The antibody Fv in this run covered two helical stretches of ribosome-binding factor A, from the Bacteroidota/Chlorobiota group, together with the adjoining loops. Basic and hydrophobic side chains lay under the heavy chain, and a more acidic patch under the light chain. All structures and binding outcomes here were computed, and none was measured.

Target: MSIRTERVASLIREELGTMLSREFSGSMEFGFTTVTETRVTPDLRTARVFVSIMGSAAKVEKTMAQIEKKKAYYRSELAERINLKFAPAIEFRLDKSLDNAMHIEELIKQIHKDDPKQPKDE

Starting Fv: VH: QVQLVESGGGVVQPGRSLRLSCAASGFDIELNKMHWVRQAPGKGLEWVAVIWAFEGDKSYIESVKGRFTISRDNSKNTLYLQMNSLRVEDTAVYYCALLLQYSPRGMANWGQGTLVTVSS VL: DVVMTQSPLSLAVTLGQPASISCRSTQSLRDDFGRTYLNWFQQRPGQSPRRLIYKASNRDSGVPDRFSGSESGTDFTLKISRVEAEDVGLYYCMQGLQTPNTFGQGTKVEIK

Computed backbone of the complex, before any changes:
Amino acid sequence: MSIRTERVASLIREELGTMLSREFSGSMEFGFTTVTETRVTPDLRTARVFVSIMGSAAKVEKTMAQIEKKKAYYRSELAERINLKFAPAIEFRLDKSLDNAMHIEELIKQIHKDDPKQPKDE
Amino acid sequence: QVQLVESGGGVVQPGRSLRLSCAASGFDIELNKMHWVRQAPGKGLEWVAVIWAFEGDKSYIESVKGRFTISRDNSKNTLYLQMNSLRVEDTAVYYCALLLQYSPRGMANWGQGTLVTVSS
Amino acid sequence: DVVMTQSPLSLAVTLGQPASISCRSTQSLRDDFGRTYLNWFQQRPGQSPRRLIYKASNRDSGVPDRFSGSESGTDFTLKISRVEAEDVGLYYCMQGLQTPNTFGQGTKVEIK
């Protein structure tokens, strides 16, 4: 992966992160949204943008739908902010790493609630 | 602090060439859309050329196409304008500029300019 | 190409009085999202230009609040609410929607 590709990916993450965070901050309808990772193709034509959305499953789904509805706007605004003639096409993906971490944490709490049901001697 | 410093202007005969330089500091030219704008003595401003960030796509006014080339050297943080087949009507002060449409990331800074005089 | 036409081309103003400069484009400067790509620049005598207004009505950083910009369709206006001595110079509108970017002819502001 080239230094140029990494620099563009970092800029996209910063700018889209700011846009999404501000748009959904304090919303009762949508979940708080952050950009966790961005990958850009070497030709700078496509950017895959991973987002983390806080909230219920329904709120997450509604937020993703709104992000997709405004995809053209985000692409246009991104081109303005990072000074590209043609912004890369944006593919939004939900990052479920936080949900997995919380699920694991809940499983750990369940195990400790039944402590000391230890593995046997065995 | 953002600074732009042009150099390379001078007096040349028609048909000759000059290369203008614009040394940039306080920002990275690879990350920014950079422009050349000129102003003939006693006249208004005329946009000449642009180079976009990263891929470095370029665009020019019609009167300079095929004669002028905008370019940059990212390692030296320097913008260039190669001017070939110069004509008397190219006589002007040449500015390099950040002509950004969006703030707060956009800085509308201009250099002090360098004079190009094309005369017999 | 988009043609930008300024009026007046010259304006003499008494200190402390308002000044108004008009700019008209031959076509809309709006993109599909309603953003208007019109800039105003000031060039003081012997100096390089500086941006005053971007996107038709937003003051640039460090620009006094006596400067304001407005739009109505393809007509744009720069106003100075109370002209000061340092406001003497040339003023240009410029469209940034498409290349080639184009400037108006300029308006010279003087103190009378």
């Amino acid at each position: 992966m080239s230094i140029r590709t990494e620099r563009v990916a970092s800029l996209i993450r910063e700018e889209l992160g700011t846009m999404l965070s501000r748009e959904f901050s304090g919303s009762m309808e949508f979940g708080f949204t952050t950009v966790t990772e961005t990958r850009v193709t070497p030709d700078l034509r496509t950017a895959r943008v991973f987002v983390s959305i806080m909230g219920s499953a329904a709120k997450v789904e509604k937020t993703m739908a709104q992000i997709e509805k405004k995809k053209a706007y985000y692409r246009s605004e991104l081109a303005e902010r990072i000074n590209l003639k043609f912004a890369p096409a944006i593919e939004f993906r939900l990052d479920k790493s936080l949900d997995n971490a919380m699920h694991i944490e809940e499983l750990i709490k369940q195990i400790h609630k039944d402590d000391p049901k230890q593995p046997k001697d065995e | 602090q953002v600074q732009l410093v042009e150099s390379g202007g001078g007096v040349v005969q028609p048909g000759r060439s000059l290369r203008l330089s614009c040394a940039a500091s306080g920002f990275d030219i690879e990350l920014n859309k950079m422009h050349w704008v000129r102003q003939a003595p006693g006249k208004g401003l005329e946009w000449v050329a642009v180079i976009w960030a990263f891929e470095g796509d370029k665009s020019y006014i019609e009167s300079v196409k095929g004669r002028f080339t905008i370019s940059r050297d990212n390692s030296k943080n320097t913008l260039y304008l190669q001017m070939n087949s110069l004509r008397v009507e190219d006589t002007a002060v040449y500015y390099c500029a950040l002509l950004l449409q969006y703030s707060p990331r956009g800085m509308a800074n201009w250099g002090q300019g360098t004079l190009v005089t094309v005369s017999s | 190409d988009v043609v930008m036409t300024q009026s007046p081309l010259s304006l003499a103003v008494t200190l402390g009085q308002p000044a108004s400069i008009s700019c008209r484009s031959t076509q809309s400067l709006r993109d599909d999202f309603g953003r208007t790509y019109l800039n105003w620049f000031q060039q003081r005598p012997g100096q390089s230009p500086r941006r005053l207004i971007y996107k038709a009505s937003n003051r640039d950083s460090g620009v006094p609040d006596r400067f304001s910009g407005s739009e109505s369709g393809t007509d744009f206006t720069l106003k100075i609410s109370r002209v000061e001595a340092e406001d003497v110079g040339l003023y240009y509108c410029m469209q940034g929607l498409q290349t080639p970017n184009t400037f108006g002819q300029g308006t010279k502001v003087e103190i009378k």

Numbering is sequential along each chain. H: and L: mark the heavy and light chains, and residues without a prefix belong to the target. Each trial was compared with the parent sequence, the best design up to that point.

## Trial 1: H:E30Y and L:Y37K

H:E30 in CDR-H1 formed a salt bridge with R7, while L:Y37 in CDR-L1 lay against E80 and hydrogen-bonded to it. With tyrosine and lysine in their places, computed binding went down. The variant could not be placed reliably on the target. Removing a charge partner of R7 may have hurt, though the two mutations could not be separated.

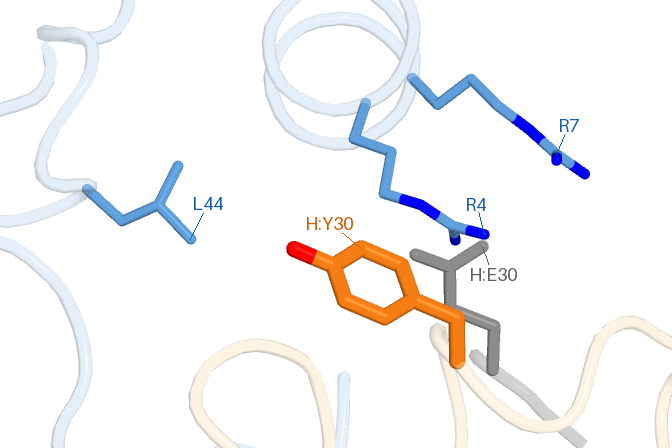
H:E30Y near R4, R7 and L44, with the old side chain gray, the new one orange and target residues blue. Throughout, dashed lines are the polar contacts of just the one model drawn; the discussion ignores those that don't recur across predictions.

## Trial 2: L:F33M and L:R35W

In CDR-L1, L:F33 rested on A72, Y73 and S76, and L:R35 hydrogen-bonded to S76 and paired with E77. Changing them to methionine and tryptophan brought a large predicted loss. No trustworthy pose emerged, but giving up both a flat ring against the helix and a positive charge beside its glutamates was plausibly costly.

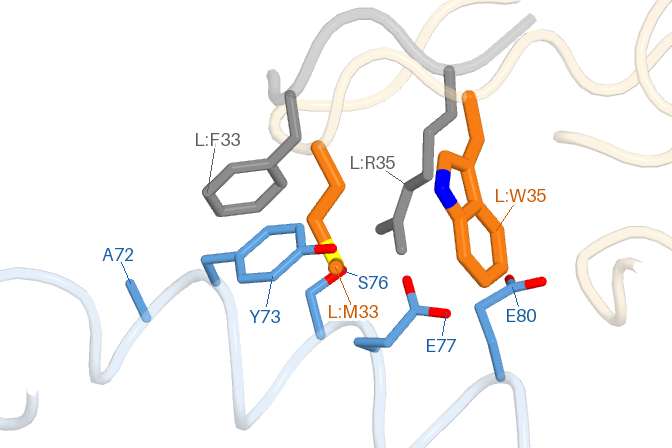
L:F33M and L:R35W, laid onto the parent's pose, with A72, Y73, S76, E77 and E80.

## Trial 3: H:L31M and H:F54D

H:L31 leaned on R7 and made a backbone hydrogen bond to N83. H:F54, in CDR-H2, sat on V8, L11 and L84. The methionine and aspartate variant was strongly disfavored by the calculation, and its position was uncertain. I suspect the aspartate, since a carboxylate is expensive to bury among aliphatic side chains.

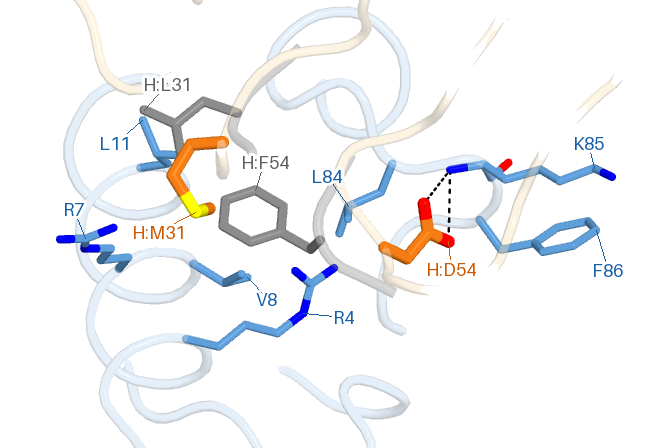
H:F54D and H:L31M near R7, V8, L11 and L84.

## Trial 4: H:E30D and H:A53P

These mutations shortened the acid paired with R7 and replaced H:A53, which touched N83 and shared a backbone-to-backbone hydrogen bond with it. The result was a much poorer predicted binder, without a dependable pose. Proline lacks an amide hydrogen and restricts the backbone, so it may have disrupted the pairing with N83; aspartate may also have fallen short of R7.

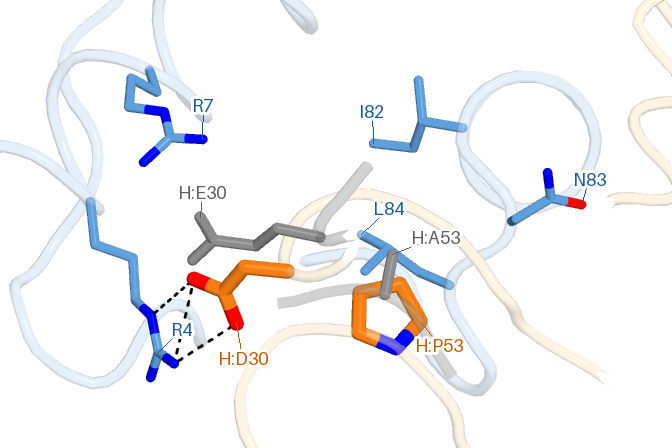
H:A53P and H:E30D near R7, N83 and L84.

## Trial 5: H:F54Y and L:F33R

Both phenylalanines changed, H:F54 on V8, L11 and L84, and L:F33 on A72, Y73 and S76. Computed binding fell sharply. The model settled on no convincing arrangement, so I could only infer that a hydroxyl, a charge, or both were unwelcome where nonpolar rings had been.

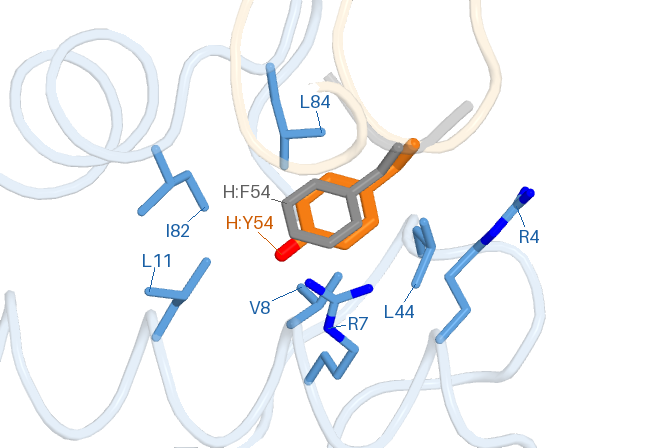
H:F54Y, laid onto the parent's pose, near V8, L11 and L84.

## Trial 6: H:A53N and H:F54L

Here the alanine against N83 became asparagine, and the neighboring ring on V8, L11 and L84 became leucine. The predicted loss was large, and the binding geometry remained unresolved. Asparagine may have crowded the close backbone approach, or leucine may have covered the hydrophobic patch less fully.

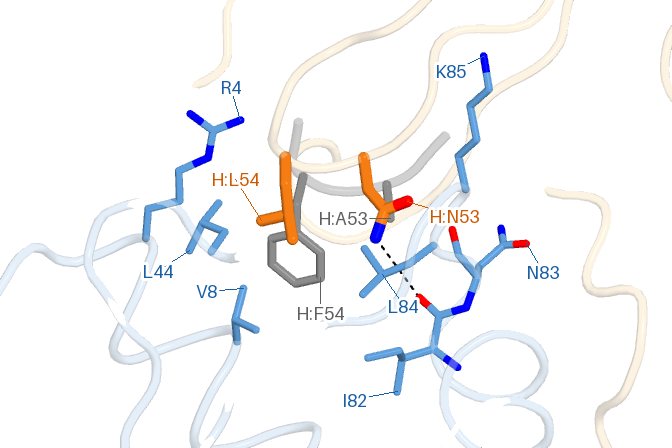
H:F54L and H:A53N near V8, N83 and L84.

## Trial 7: H:D57I and L:R35K

H:D57 in CDR-H2 lay against K85 without a salt bridge, and L:R35 engaged S76 and E77. Isoleucine and lysine made a better predicted binder, which became the parent sequence.

H:I57 touched both K85 and F86, while L:K35 kept the S76 hydrogen bond and paired with E80 as well as E77. A salt bridge from H:E55 to R4 disappeared. The added nonpolar contact, the second charge pair, or both probably outweighed that loss.

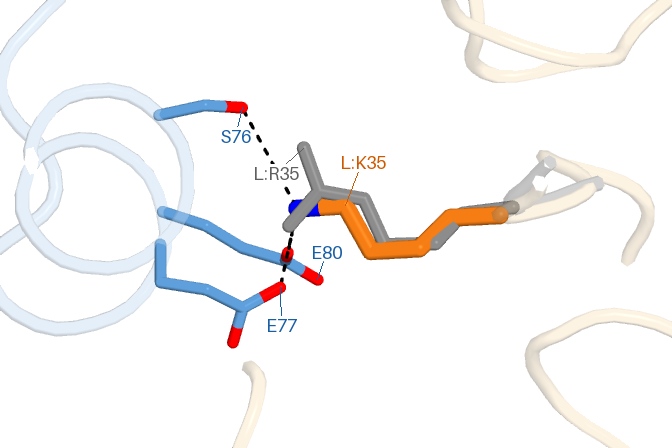
L:R35K beside S76, E77 and E80.

## Trial 8: H:F54Y and H:Y102R

In the new parent, H:F54 contacted R4, V8, L11 and L84, with a backbone hydrogen bond to R4, and H:Y102 in CDR-H3 lay on E80 and R81. The calculation heavily disfavored tyrosine and arginine at these positions.

H:Y54 lost L11 and the hydrogen bond. H:R102 stayed against R81 and gained a salt bridge with E15, but left E80. The new charge pair apparently did not make up for poorer packing.

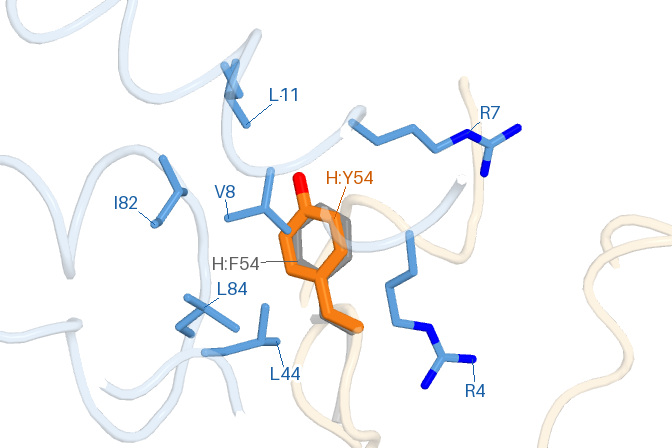
H:F54Y among R4, V8, L11 and L84.

## Trial 9: H:N32Q and L:D32E

Each side chain grew by one methylene. H:N32 had by now only grazed N83, and L:D32 had no persistent target contact. Computed binding went up, and both mutations were carried forward.

H:Q32 hydrogen-bonded to N83, presumably helped by its longer reach. L:E32 still made no lasting contact, although an indirect contribution could not be excluded.

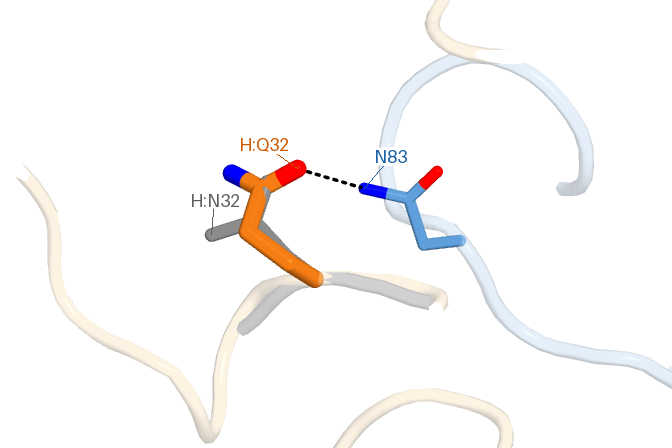
H:N32Q beside N83.

## Trial 10: H:F54I and H:I57V

H:F54 spanned R4, V8, L11 and L84, and H:I57 covered K85 and F86. Substituting smaller hydrophobic residues for both gave a predicted loss.

H:I54 no longer reached L11 or hydrogen-bonded to R4, and H:V57 lost F86. Although H:L31 picked up L11, the shorter side chains seemed to fill the interface less well.

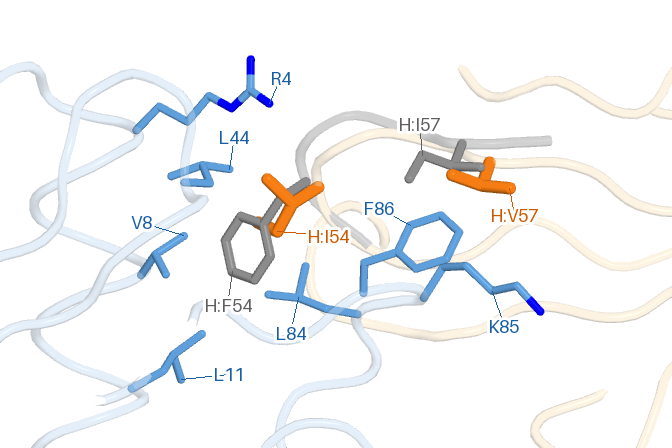
H:F54I and H:I57V with R4, V8, L11, L84, K85 and F86.

## Trial 11: H:E55D and H:G106A

H:E55 in CDR-H2 rested on L44, while H:G106 in CDR-H3 had no stable contact with the target. The aspartate and alanine variant was favored by the calculation and took over as the parent sequence.

H:D55 traded the L44 contact for a salt bridge with R45, a more natural partner for a carboxylate. H:A106 remained out of steady contact; it may have stiffened its loop, but the contacts did not show that.

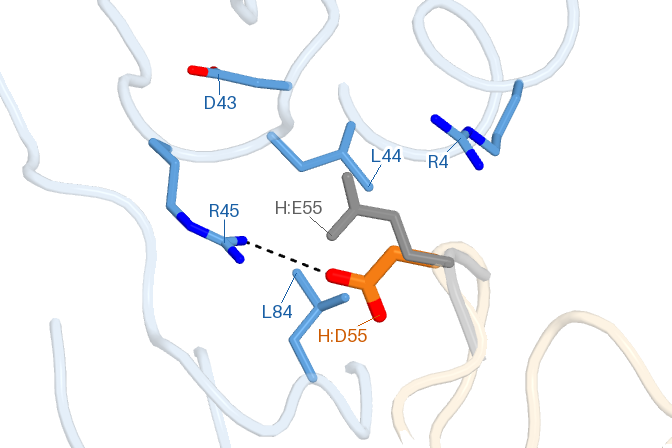
H:E55D near R4, L44 and R45.

## Trial 12: H:I57S and L:K35R

Serine replaced the isoleucine on K85 and F86, and arginine replaced the lysine bridging E77 and E80. This was a poorer predicted binder.

L:R35 held both salt bridges and added a hydrogen bond to S76. However, H:S57 lost F86, and the link from H:D55 to R45 vanished. That pointed toward CDR-H2 as the cause, without establishing that lysine was better than arginine at L:35.

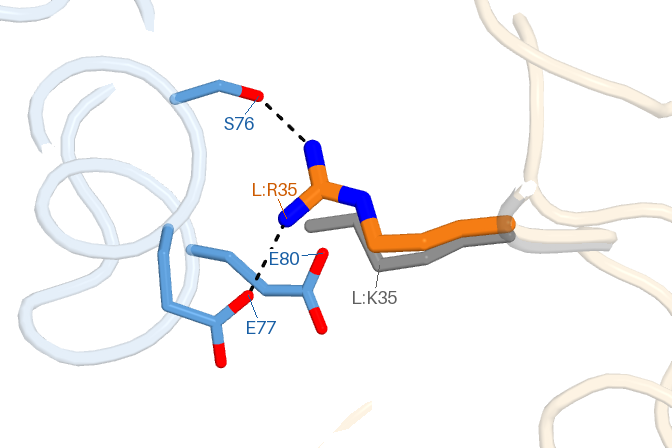
L:K35R beside S76, E77 and E80.

## Trial 13: H:L31W and L:Y37K

H:L31 lay on R7 with its backbone bonded to N83, and L:Y37 now only brushed E80. With tryptophan and lysine, computed binding dropped steeply.

H:W31 kept the N83 bond but moved from R7 to L11, and L:K37 found no steady partner. Elsewhere, H:D28 lost its salt bridge with R7, H:K33 left N83, and H:D55 exchanged R45 for contacts with R4 and L44. H:Y102 gained a hydrogen bond to R81. The bulky indole may have displaced the heavy-chain loops.

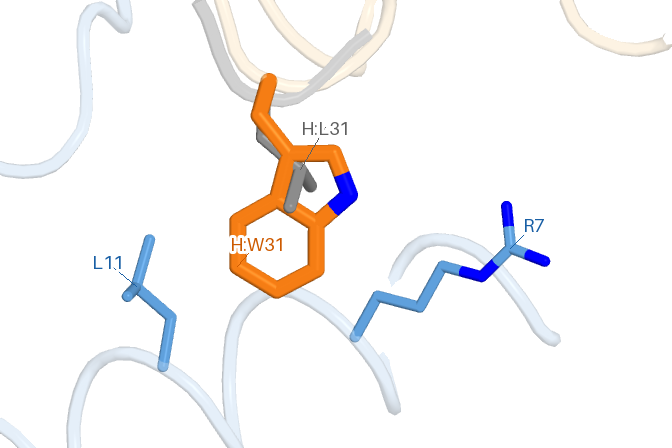
H:L31W beside R7 and L11.

## Trial 14: H:F54M and L:K55R

Methionine replaced the ring on R4, V8, L11 and L84, and arginine replaced L:K55, a CDR-L2 residue paired with E80. The pair produced a predicted loss.

L:R55 bridged both E77 and E80, and L:K35 gained a hydrogen bond to S76. Yet H:M54 missed L11, and H:D55 lost R45. The extra polar contacts on the light chain probably could not offset a looser CDR-H2.

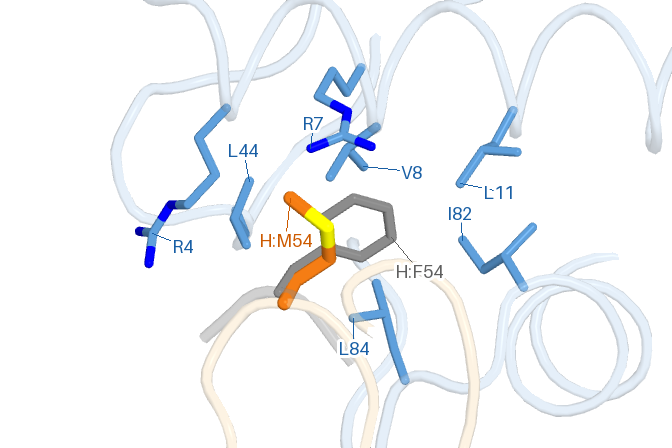
H:F54M among R4, V8, L11 and L84.

## The resulting design

The best design came from trial 11 and carried H:N32Q, H:E55D, H:D57I, H:G106A, L:D32E and L:R35K. It was a far better predicted binder than the starting Fv, with a confidently modelled interface.

Final Fv: VH: QVQLVESGGGVVQPGRSLRLSCAASGFDIELQKMHWVRQAPGKGLEWVAVIWAFDGIKSYIESVKGRFTISRDNSKNTLYLQMNSLRVEDTAVYYCALLLQYSPRAMANWGQGTLVTVSS VL: DVVMTQSPLSLAVTLGQPASISCRSTQSLRDEFGKTYLNWFQQRPGQSPRRLIYKASNRDSGVPDRFSGSESGTDFTLKISRVEAEDVGLYYCMQGLQTPNTFGQGTKVEIK

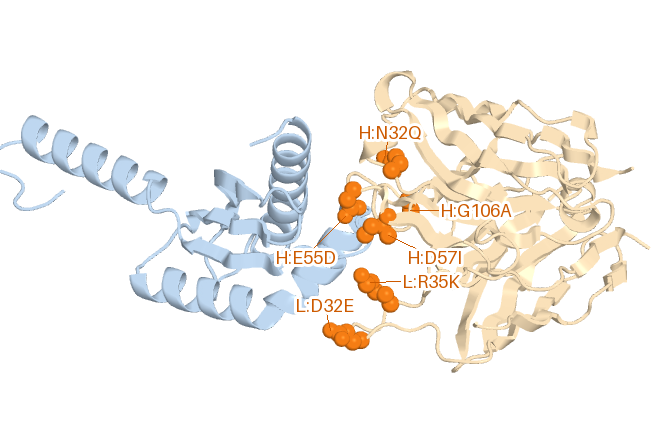
The final complex, with the target pale blue, the binder pale orange and side chains that differ from the start as orange spheres.

## What the target wanted

Mutations always came in pairs, so individual preferences remained inferences. The predictions favored phenylalanine at H:54, on R4, V8, L11 and L84. Every variant that replaced it was disfavored, and tyrosine, isoleucine and methionine each lost L11 where contacts could be read. Nearby, H:W52 covered L84 and K85, and isoleucine at H:57 reached F86 where aspartate, valine and serine did not.

N83 was held by the backbones of H:L31 and H:A53, with H:Q32 and H:K33 alongside. The favored designs also kept aromatic rings at L:33, against A72, Y73 and S76, and at H:102, against E80 and R81. Around these contacts the calculation favored complementary charges: H:D28 and H:E30 for R7, H:D55 for R45, and L:K35 and L:K55 for the E77 and E80 patch.

The predictions argued against replacing the interface rings, putting a bulky residue at H:31, enlarging or constraining H:53, and introducing lysine at L:37. New salt bridges did not rescue variants that gave up hydrophobic packing.